# Reading a minibinder interface on a Gemella DUF302 protein

A lysine stands out on one helix of this site, offering both a charged tip and a long hydrocarbon stem. It belongs to our target, a DUF302 domain-containing protein from Gemella, and facing it is a 65-residue minibinder.

Target sequence: MEKYLINDEFVNVKSRIEEYLEKNNIHQFLNINQGEYAKNVDLELEDIQYVIFGNPKVGTLLMQDDLYLSFNLPLKLLLIKREDKTEVLYEKPTSWLKEDHSDRIKEILPKMDNLYLDIIKHLEA

Starting binder: NNPYVSMSKILEQEPDMVEGFLKRARELIEEYGFSKEQARRSIVIDMLLYNATDEQLAEFEKQLN

Predicted starting complex, target first:
């Protein structure tokens, strides 16, 4: 699991990720706010947000070759509020690689690693 | 080796998204020793990740040849 501490407030990091994805034509599928769910049951929790994104064309190609990648997909970032900073977490797609995976999976997953790094570098700039 | 490259920064430097992808494909051929087919295959994956349209994919293929 990759973890980065971004020197910016939670609401700003969330907005910057959403704007980056929109600017680069990357689809956002869902946003899940665990802190909001906690409030619905009268419990306290830090702001925790999943940003779930990707391209169905790429995800479908991966899952055609290994249906169990459907557990790992779509791509997601987890944002956790840490006072005036924000933790950003993701699972590295190349950590899903198996030796018997197709050449197509072996080519795509490293590119997905790079997509995550691109987002992180944007946030750290 | 295929070291990390910021695809979004490459695309920002080119007003046309397809031109950015072509520039990277030619760099792979000229500097990293990729065959044209290897470069094409690699960059098409990037184009899909950045949600390139079918028209953009077709234009990339046409111009790379």
């Amino acid at each position: 699991m990759e973890k980065y501490l971004i020197n910016d407030e939670f609401v700003n990091v969330k907005s910057r990720i959403e704007e980056y994805l929109e600017k680069n034509n990357i689809h956002q599928f869902l946003n899940i706010n665990q802190g909001e769910y906690a409030k619905n049951v009268d419990l306290e929790l830090e702001d925790i947000q999943y940003v779930i994104f990707g391209n169905p064309k790429v995800g479908t190609l991966l899952m055609q070759d290994d249906l169990y990648l459907s557990f790992n997909l779509p791509l997601k970032l987890l944002l956790i509020k840490r006072e005036d900073k924000t933790e950003v977490l993701y699972e590295k797609p190349t950590s899903w690689l198996k030796e018997d995976h197709s050449d197509r999976i072996k080519e795509i997953l490293p590119k997905m690693d790079n997509l995550y790094l691109d987002i992180i570098k944007h946030l750290e700039a | 080796n295929n070291p990390y490259v910021s695809m979004s920064k490459i695309l920002e430097q080119e007003p046309d998204m397809v031109e950015g992808f072509l520039k990277r494909a030619r760099e792979l051929i000229e500097e990293y020793g990729f065959s044209k087919e290897q470069a094409r295959r690699s960059i098409v994956i990037d184009m899909l990740l950045y949600n390139a349209t079918d028209e953009q994919l077709a234009e990339f293929e046409k111009q790379l040849n």

Every structure and outcome here is a computed prediction, and none comes from an experiment.

That lysine is target K111, initially surrounded by S42, I45, D46 and L49 from the binder's third helix. Nearby, target D118 takes hydrogen bonds from binder Y4, S6, S8 and Y50. Each trial edits the current lead, the best design so far, and is compared with it.

## Trial 1: S6N, I45W and Y50S

What happens when S6N in the binder's opening loop joins I45W and Y50S on helix 3? Computed binding goes down, and the starting design stays.

S6 and Y50 hydrogen-bond to target D118, while I45 rests against target E107, I108 and K111. The edited binder cannot be placed reliably, so its contacts are unknown, and no single edit can take the blame.

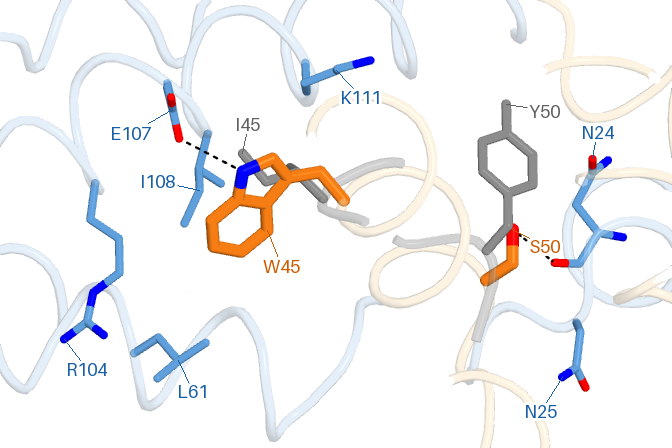
I45W and Y50S near target N24, I108 and K111, with old side chains in gray, new ones in orange and target residues in blue. Each close-up shows one of several predicted models, with close polar atoms joined by dashes; only those that persist from model to model count as bonds in the text.

## Trial 2: L48I

Does swapping leucine for its isomer on helix 3 matter? L48I is predicted to be harmful and is dropped.

L48 hydrogen-bonds to target N55 through its backbone, whereas the variant has no dependable position on the target. Isoleucine branches right beside the backbone, which may disturb the local geometry behind that bond.

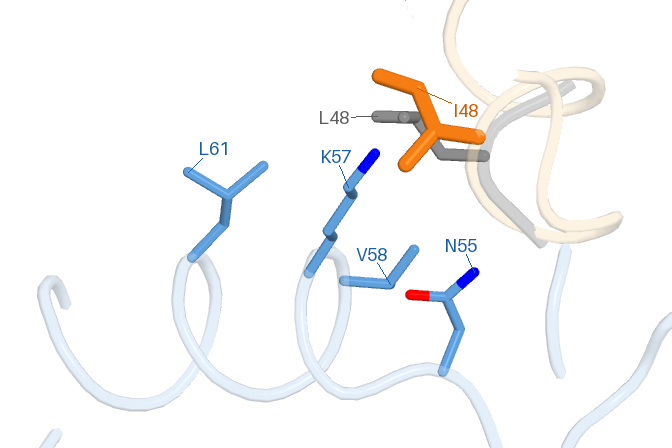
L48I beside target N55, K57, V58 and L61.

## Trial 3: Y4A

What does Y4A, removing a ring from the opening loop, do? It sends computed binding down, so tyrosine stays.

Y4 lies across target N114, L117, D118 and K121 and hydrogen-bonds to D118. With alanine, the arrangement of the complex becomes uncertain. A methyl group probably cannot replace such broad coverage of the target helix.

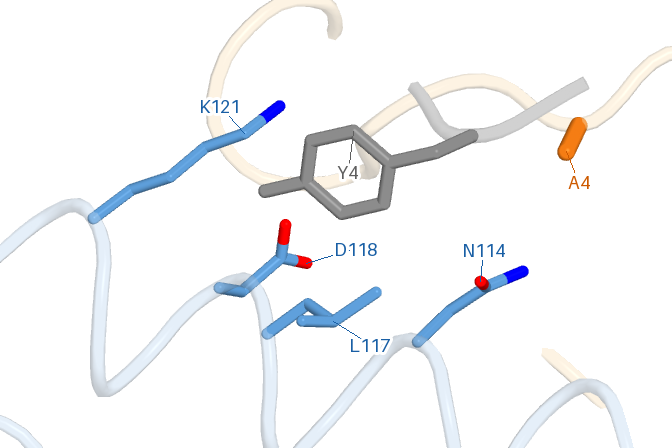
Y4A with target N114, L117, D118 and K121.

## Trial 4: S42D

How does a new negative charge on helix 3 fare? S42D is predicted to be harmless, but brings no gain and is not kept.

The hydrogen bond to target K111 becomes a salt bridge. Meanwhile, binder S8 loses its bonds to target D118, and binder N51 its bond to target H27. These changes may cancel, or the bridge may be worth little in competition with water.

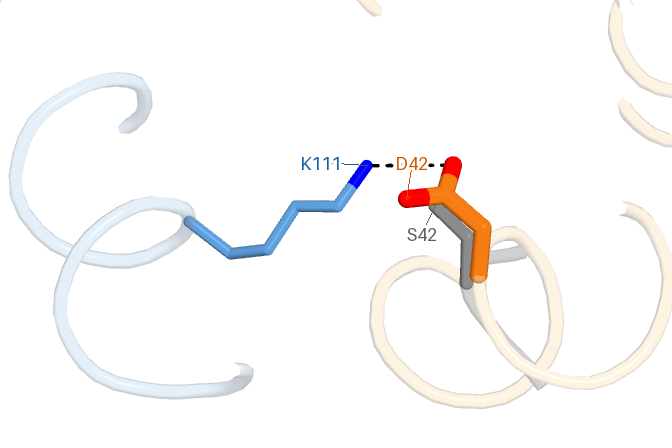
S42D next to target K111.

## Trial 5: Y50F

What if Y50F takes the hydroxyl off a ring on helix 3? Computed binding goes up, and this becomes the current lead.

Y50 touches target N24, I26 and L115 and hydrogen-bonds to D118; F50 here retains only the N24 contact. Binder S8 also shifts its hydrogen bonding from target Y20 and D118 to N24. Perhaps the hydroxyl's bond does not repay the cost of shedding its water.

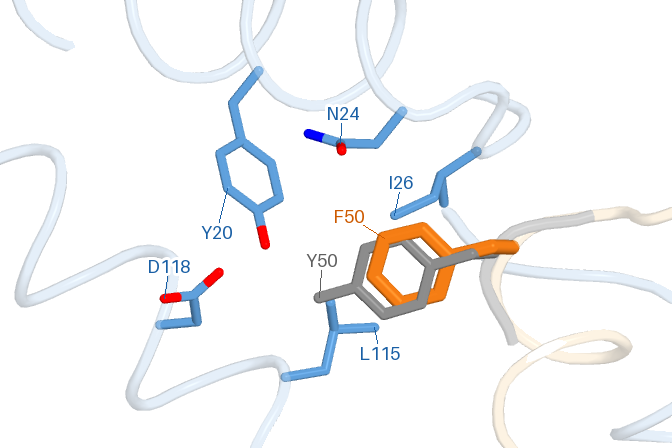
Y50F among target Y20, N24, I26, L115 and D118.

## Trial 6: L49F

And phenylalanine one position earlier? With L49F, computed binding goes down sharply, so leucine remains.

L49 nestles among target V58, K111 and M112, a largely greasy setting if we include the lysine's stem. No trustworthy complex emerges with F49. The likely reading is that a wide, rigid ring fits this spot poorly.

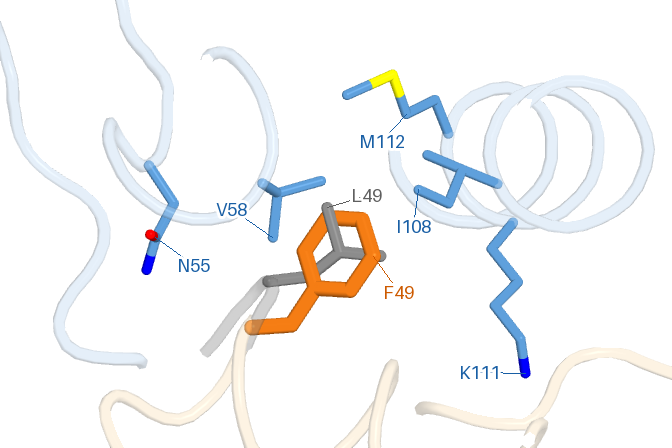
L49F with target V58, K111 and M112.

## Trial 7: S8Q, L48M and L49G

Where does S8Q on helix 1 take us alongside L48M and L49G on helix 3? The set is predicted to be very harmful and is discarded.

In the current lead, S8 meets target Y20 and N24, L48 bonds to target N55, and L49 sits against target V58, K111 and M112. The variant's placement is unresolved. Glycine removes a hydrophobic side chain and tends to loosen helices, but its share of the loss is not isolated.

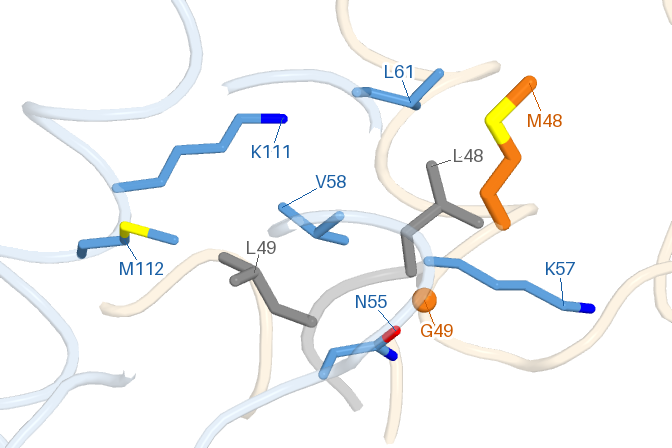
L48M and L49G near target N55, V58, K111 and M112.

## Trial 8: N2E, Q38R and I45V

What comes of N2E in the opening loop with Q38R and I45V on helix 3? Together they are predicted to be helpful, and all three carry forward.

N2 only grazes target K111 and N114, whereas E2 forms a salt bridge with K111. V45 keeps the packing on target I108 and K111 but gives up E107, and binder S42 loses a backbone bond to K111. Position 38 has no lasting target contact either way. The new charge pair plausibly contributes, though the credit belongs to the set.

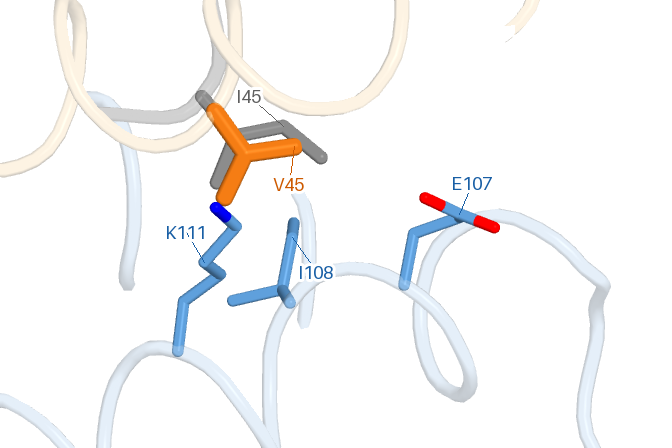
I45V beside target E107, I108 and K111.

## Trial 9: E2Y, S6A and N51Q

How do the loops take E2Y, S6A and N51Q together? Computed binding goes far down, leaving the current lead in place.

Tyrosine cannot form E2's salt bridge to target K111, and alanine lacks the hydroxyl S6 offers target D118. Glutamine lengthens a side chain that meets target N25, H27 and N55. The resulting complex is too uncertain to read, and any of these edits could matter.

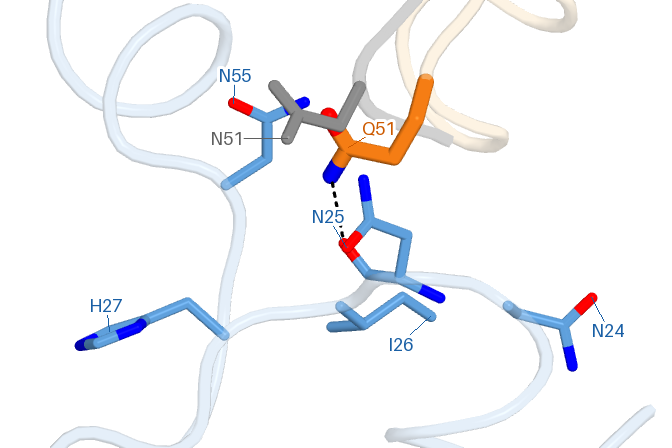
N51Q with target N25, H27 and N55.

## Trial 10: Q63E

Does Q63E, turning an amide into an acid on helix 4, make a difference? Computed binding holds about level, and the edit is left behind.

Neither side chain contacts the target consistently, which probably explains the indifference.

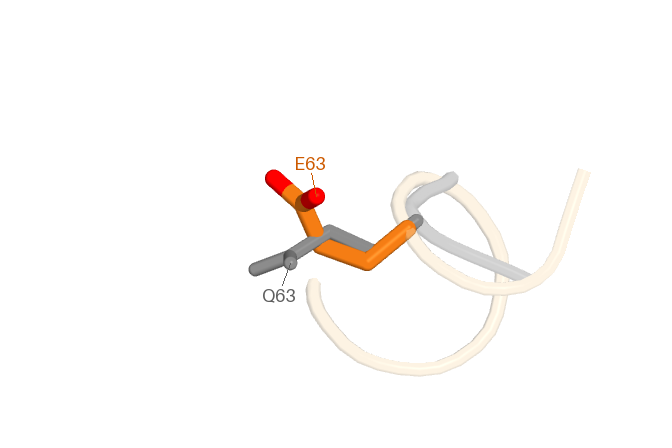
Q63E, with no target residue close enough to be drawn.

## Trial 11: S8G

What if S8G removes a small side chain from helix 1? The edit is predicted to be harmful, and serine is retained.

S8 leans on target Y20 and hydrogen-bonds to N24. G8 instead makes a backbone bond to target D118. That exchange may be a poor one, and glycine's flexibility could also unsettle the helix.

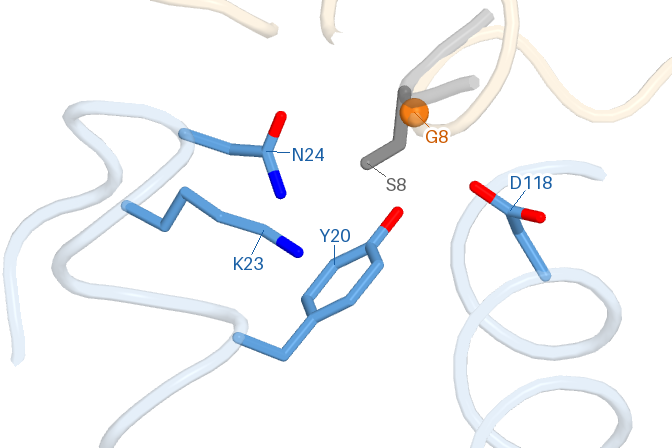
S8G near target Y20, N24 and D118.

## Trial 12: L48W

How does helix 3 take the much larger side chain of L48W? It is predicted to be harmless, without displacing the current lead.

The backbone bond to target N55 survives, and the ring adds packing against target K57, V58 and L61. Those extra contacts earn no clear gain. Since isoleucine fares worse here, branching near the backbone may matter more than size.

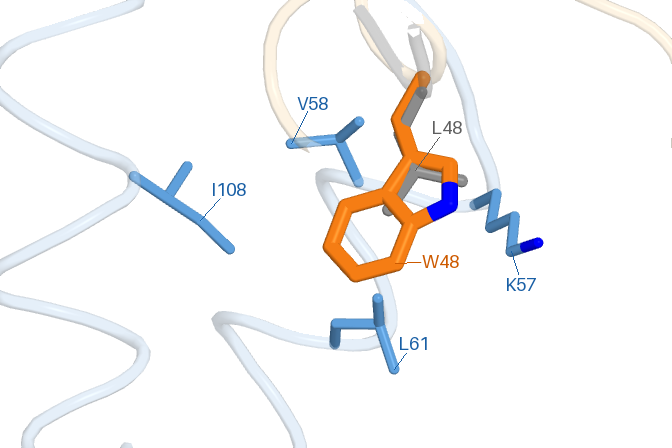
L48W against target K57, V58 and L61.

## Trial 13: Y4E and S8D

What do two acids do, Y4E in the opening loop and S8D on helix 1? They drive computed binding steeply down, and neither is kept.

E4 trades tyrosine's broad packing and its bond to target D118 for a salt bridge with target K121. D8 retains target Y20 and N24, and adds a salt bridge to K23 and a hydrogen bond to H122, but sits near the negative D118. Lost ring packing and charge repulsion could each outweigh the new pairings.

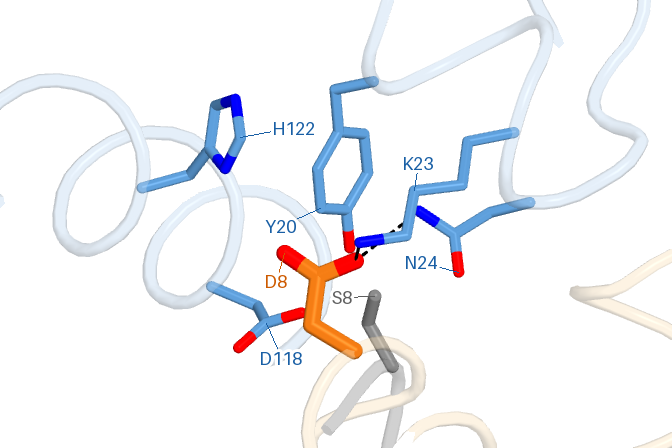
S8D among target Y20, K23, N24, D118 and H122.

## Trial 14: S8N, L49F and F50S

What follows when S8N accompanies L49F and F50S, which shift a ring along helix 3? The combination is predicted to be strongly harmful and goes no further.

The edits affect S8's contacts with target Y20 and N24, L49's with V58, K111 and M112, and F50's with N24 and, in the current lead, L115. What replaces them cannot be modelled with confidence. L49F alone causes a large drop in trial 6, so it may suffice here.

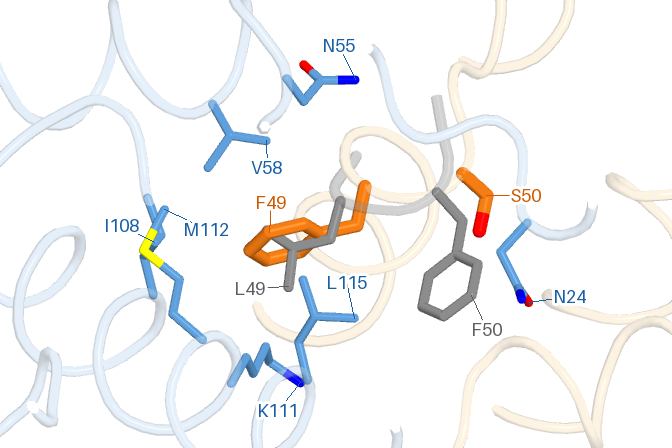
L49F and F50S with target N24, V58, M112 and L115.

## Trial 15: D46W

What happens when D46W replaces an acid on helix 3 with a large aromatic? Up goes computed binding, and W46 joins the current lead.

D46 touches target K111 and forms a salt bridge with it. W46 gives up the bridge and lies against both K111 and N114. Binder Y4 gains packing on target D118, and binder V5 a backbone bond to N114, although binder E2 now sits near the like-charged target E107. With E2 already pairing with the lysine's charge, covering its stem may be worth more than another acid.

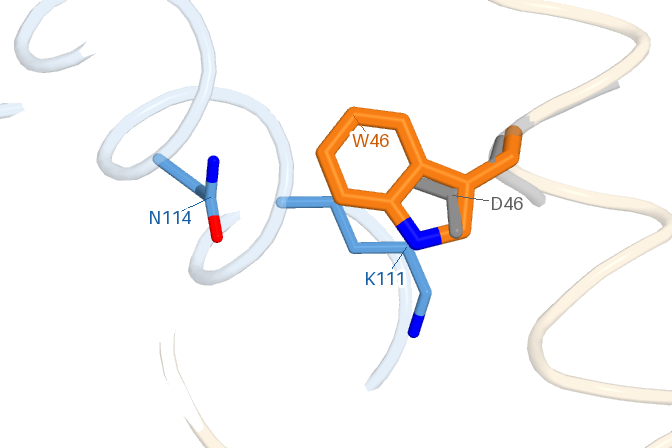
D46W beside target K111 and N114.

## Trial 16: S8Q

How does S8Q behave by itself? Computed binding goes down a long way, so S8 stays.

Q8 touches target Y20 and N24 but lacks serine's hydrogen bond to N24, while binder E12 gains packing on target K23. Glycine lacks that bond too, suggesting that it matters, although the contacts do not explain so large a fall.

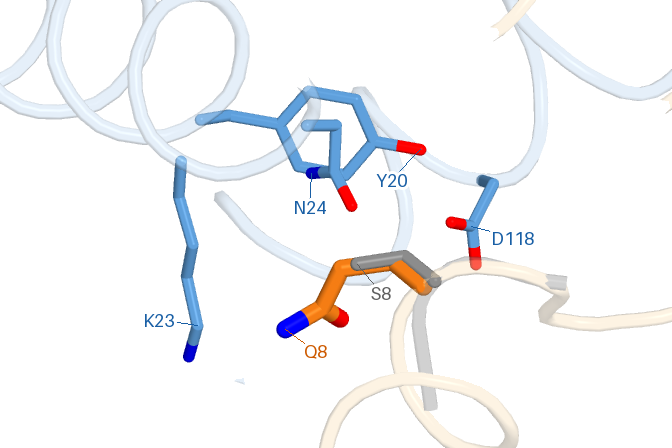
S8Q near target Y20, K23 and N24.

## Trial 17: S42W

What about another tryptophan, one turn before W46? S42W is predicted to be severely harmful and is set aside.

S42 hydrogen-bonds to target K111, while the W42 binder finds no well-defined seat. Given that aspartate is tolerated here, crowding by the bulky ring is a reasonable guess.

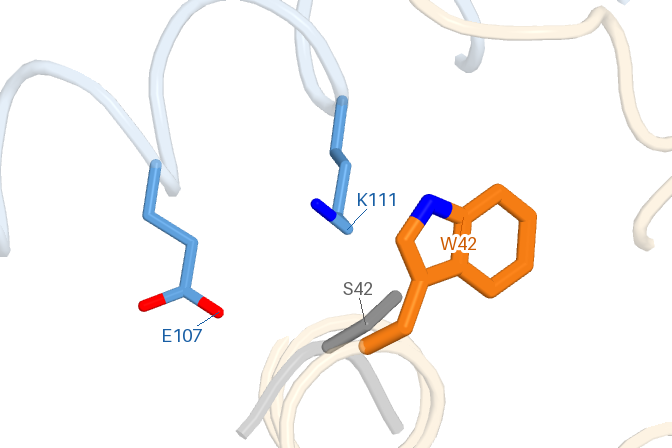
S42W with target E107 and K111.

## Trial 18: S8H, V45W and L48E

How does S8H on helix 1 combine with V45W and L48E on helix 3? Computed binding is roughly unchanged, and the current lead stands.

H8 preserves the packing on target Y20 and the bond to N24, and also reaches K23. W45 extends valine's packing to target L61 and R104 and hydrogen-bonds to E107. E48 exchanges the backbone bond to target N55 for a salt bridge with K57, as binder D54 loses its own. Binder R41 gains a bridge to E107, and binder E2 no longer crowds that acid. Gains and losses may offset, but evidently a larger residue at 8 or 45 can be accommodated in this combination.

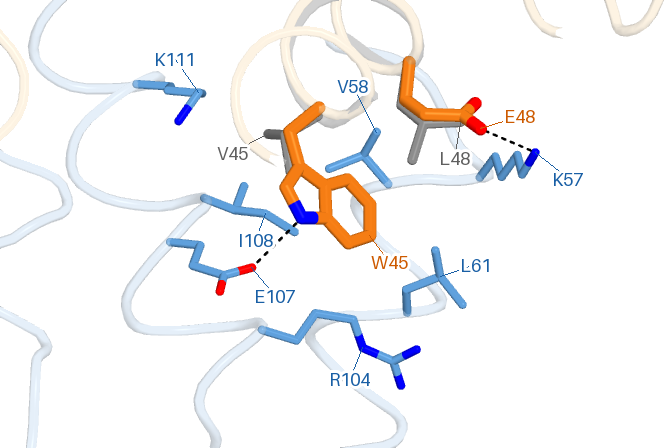
V45W and L48E among target K57, L61, R104, E107 and K111.

## Trial 19: F34Y and N51G

What do the loop edits F34Y and N51G bring? The pair is predicted to be helpful, and both are kept.

Position 34 makes no sustained target contact before or after. N51 rests on target N25 and hydrogen-bonds to H27 and N55, whereas G51 merely brushes N25 and N55. The contacts do not explain the gain. Glycine might ease the turn after helix 3, but neither edit is tested alone.

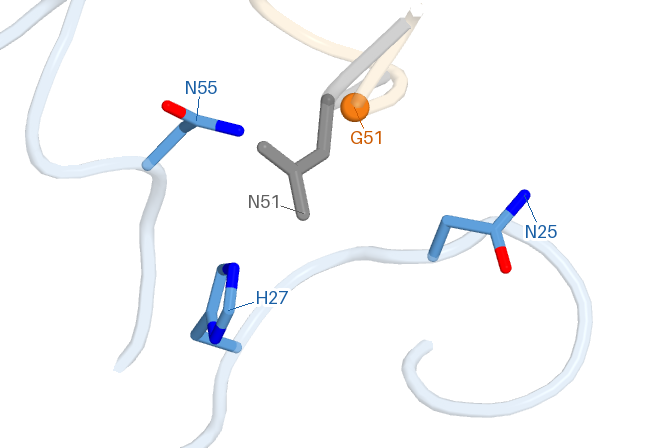
N51G near target N25, H27 and N55.

## The resulting design

The best design comes from trial 19 and carries N2E, F34Y, Q38R, I45V, D46W, Y50F and N51G. Its computed binding is far above that of the start, and its interface is predicted with confidence.

Final binder: NEPYVSMSKILEQEPDMVEGFLKRARELIEEYGYSKERARRSIVVWMLLFGATDEQLAEFEKQLN

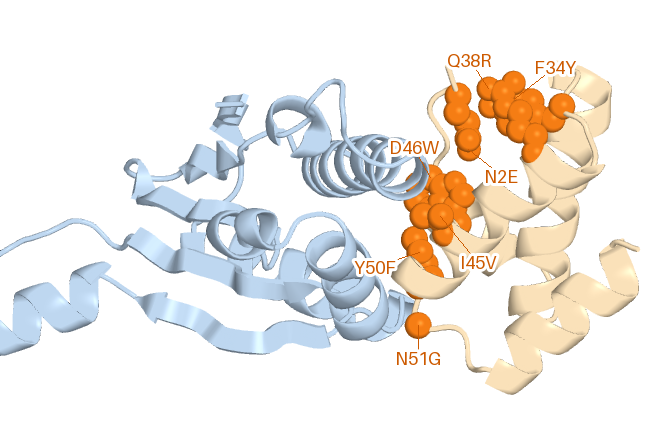
The whole final complex, with the target in pale blue, the binder in pale orange and side chains that differ from the start as orange spheres.

## What does this target want from a binder?

The predictions favor surrounding target K111 with both packing and polar partners. Binder V45, W46 and L49 supply the packing, reaching target I108, N114, V58 and M112 as well. An acid at binder position 2 and a small polar residue at 42 address the lysine's charge.

Beside that core, they favor binder Y4 lying along the target helix, with Y4 and S6 bonding to target D118. Phenylalanine suits position 50, against target N24 and L115, and serine suits position 8, touching target Y20 and bonding to N24. Binder E12 and D54 pair with target K23 and K57, though neither is tested by an edit.

The predictions argue against removing the ring at binder position 4, and against glycine or glutamine at 8, tryptophan at 42, isoleucine at 48 and phenylalanine at 49. Extra contacts alone do not reliably raise computed binding here, so choose each side chain for the shape and chemistry of its particular spot.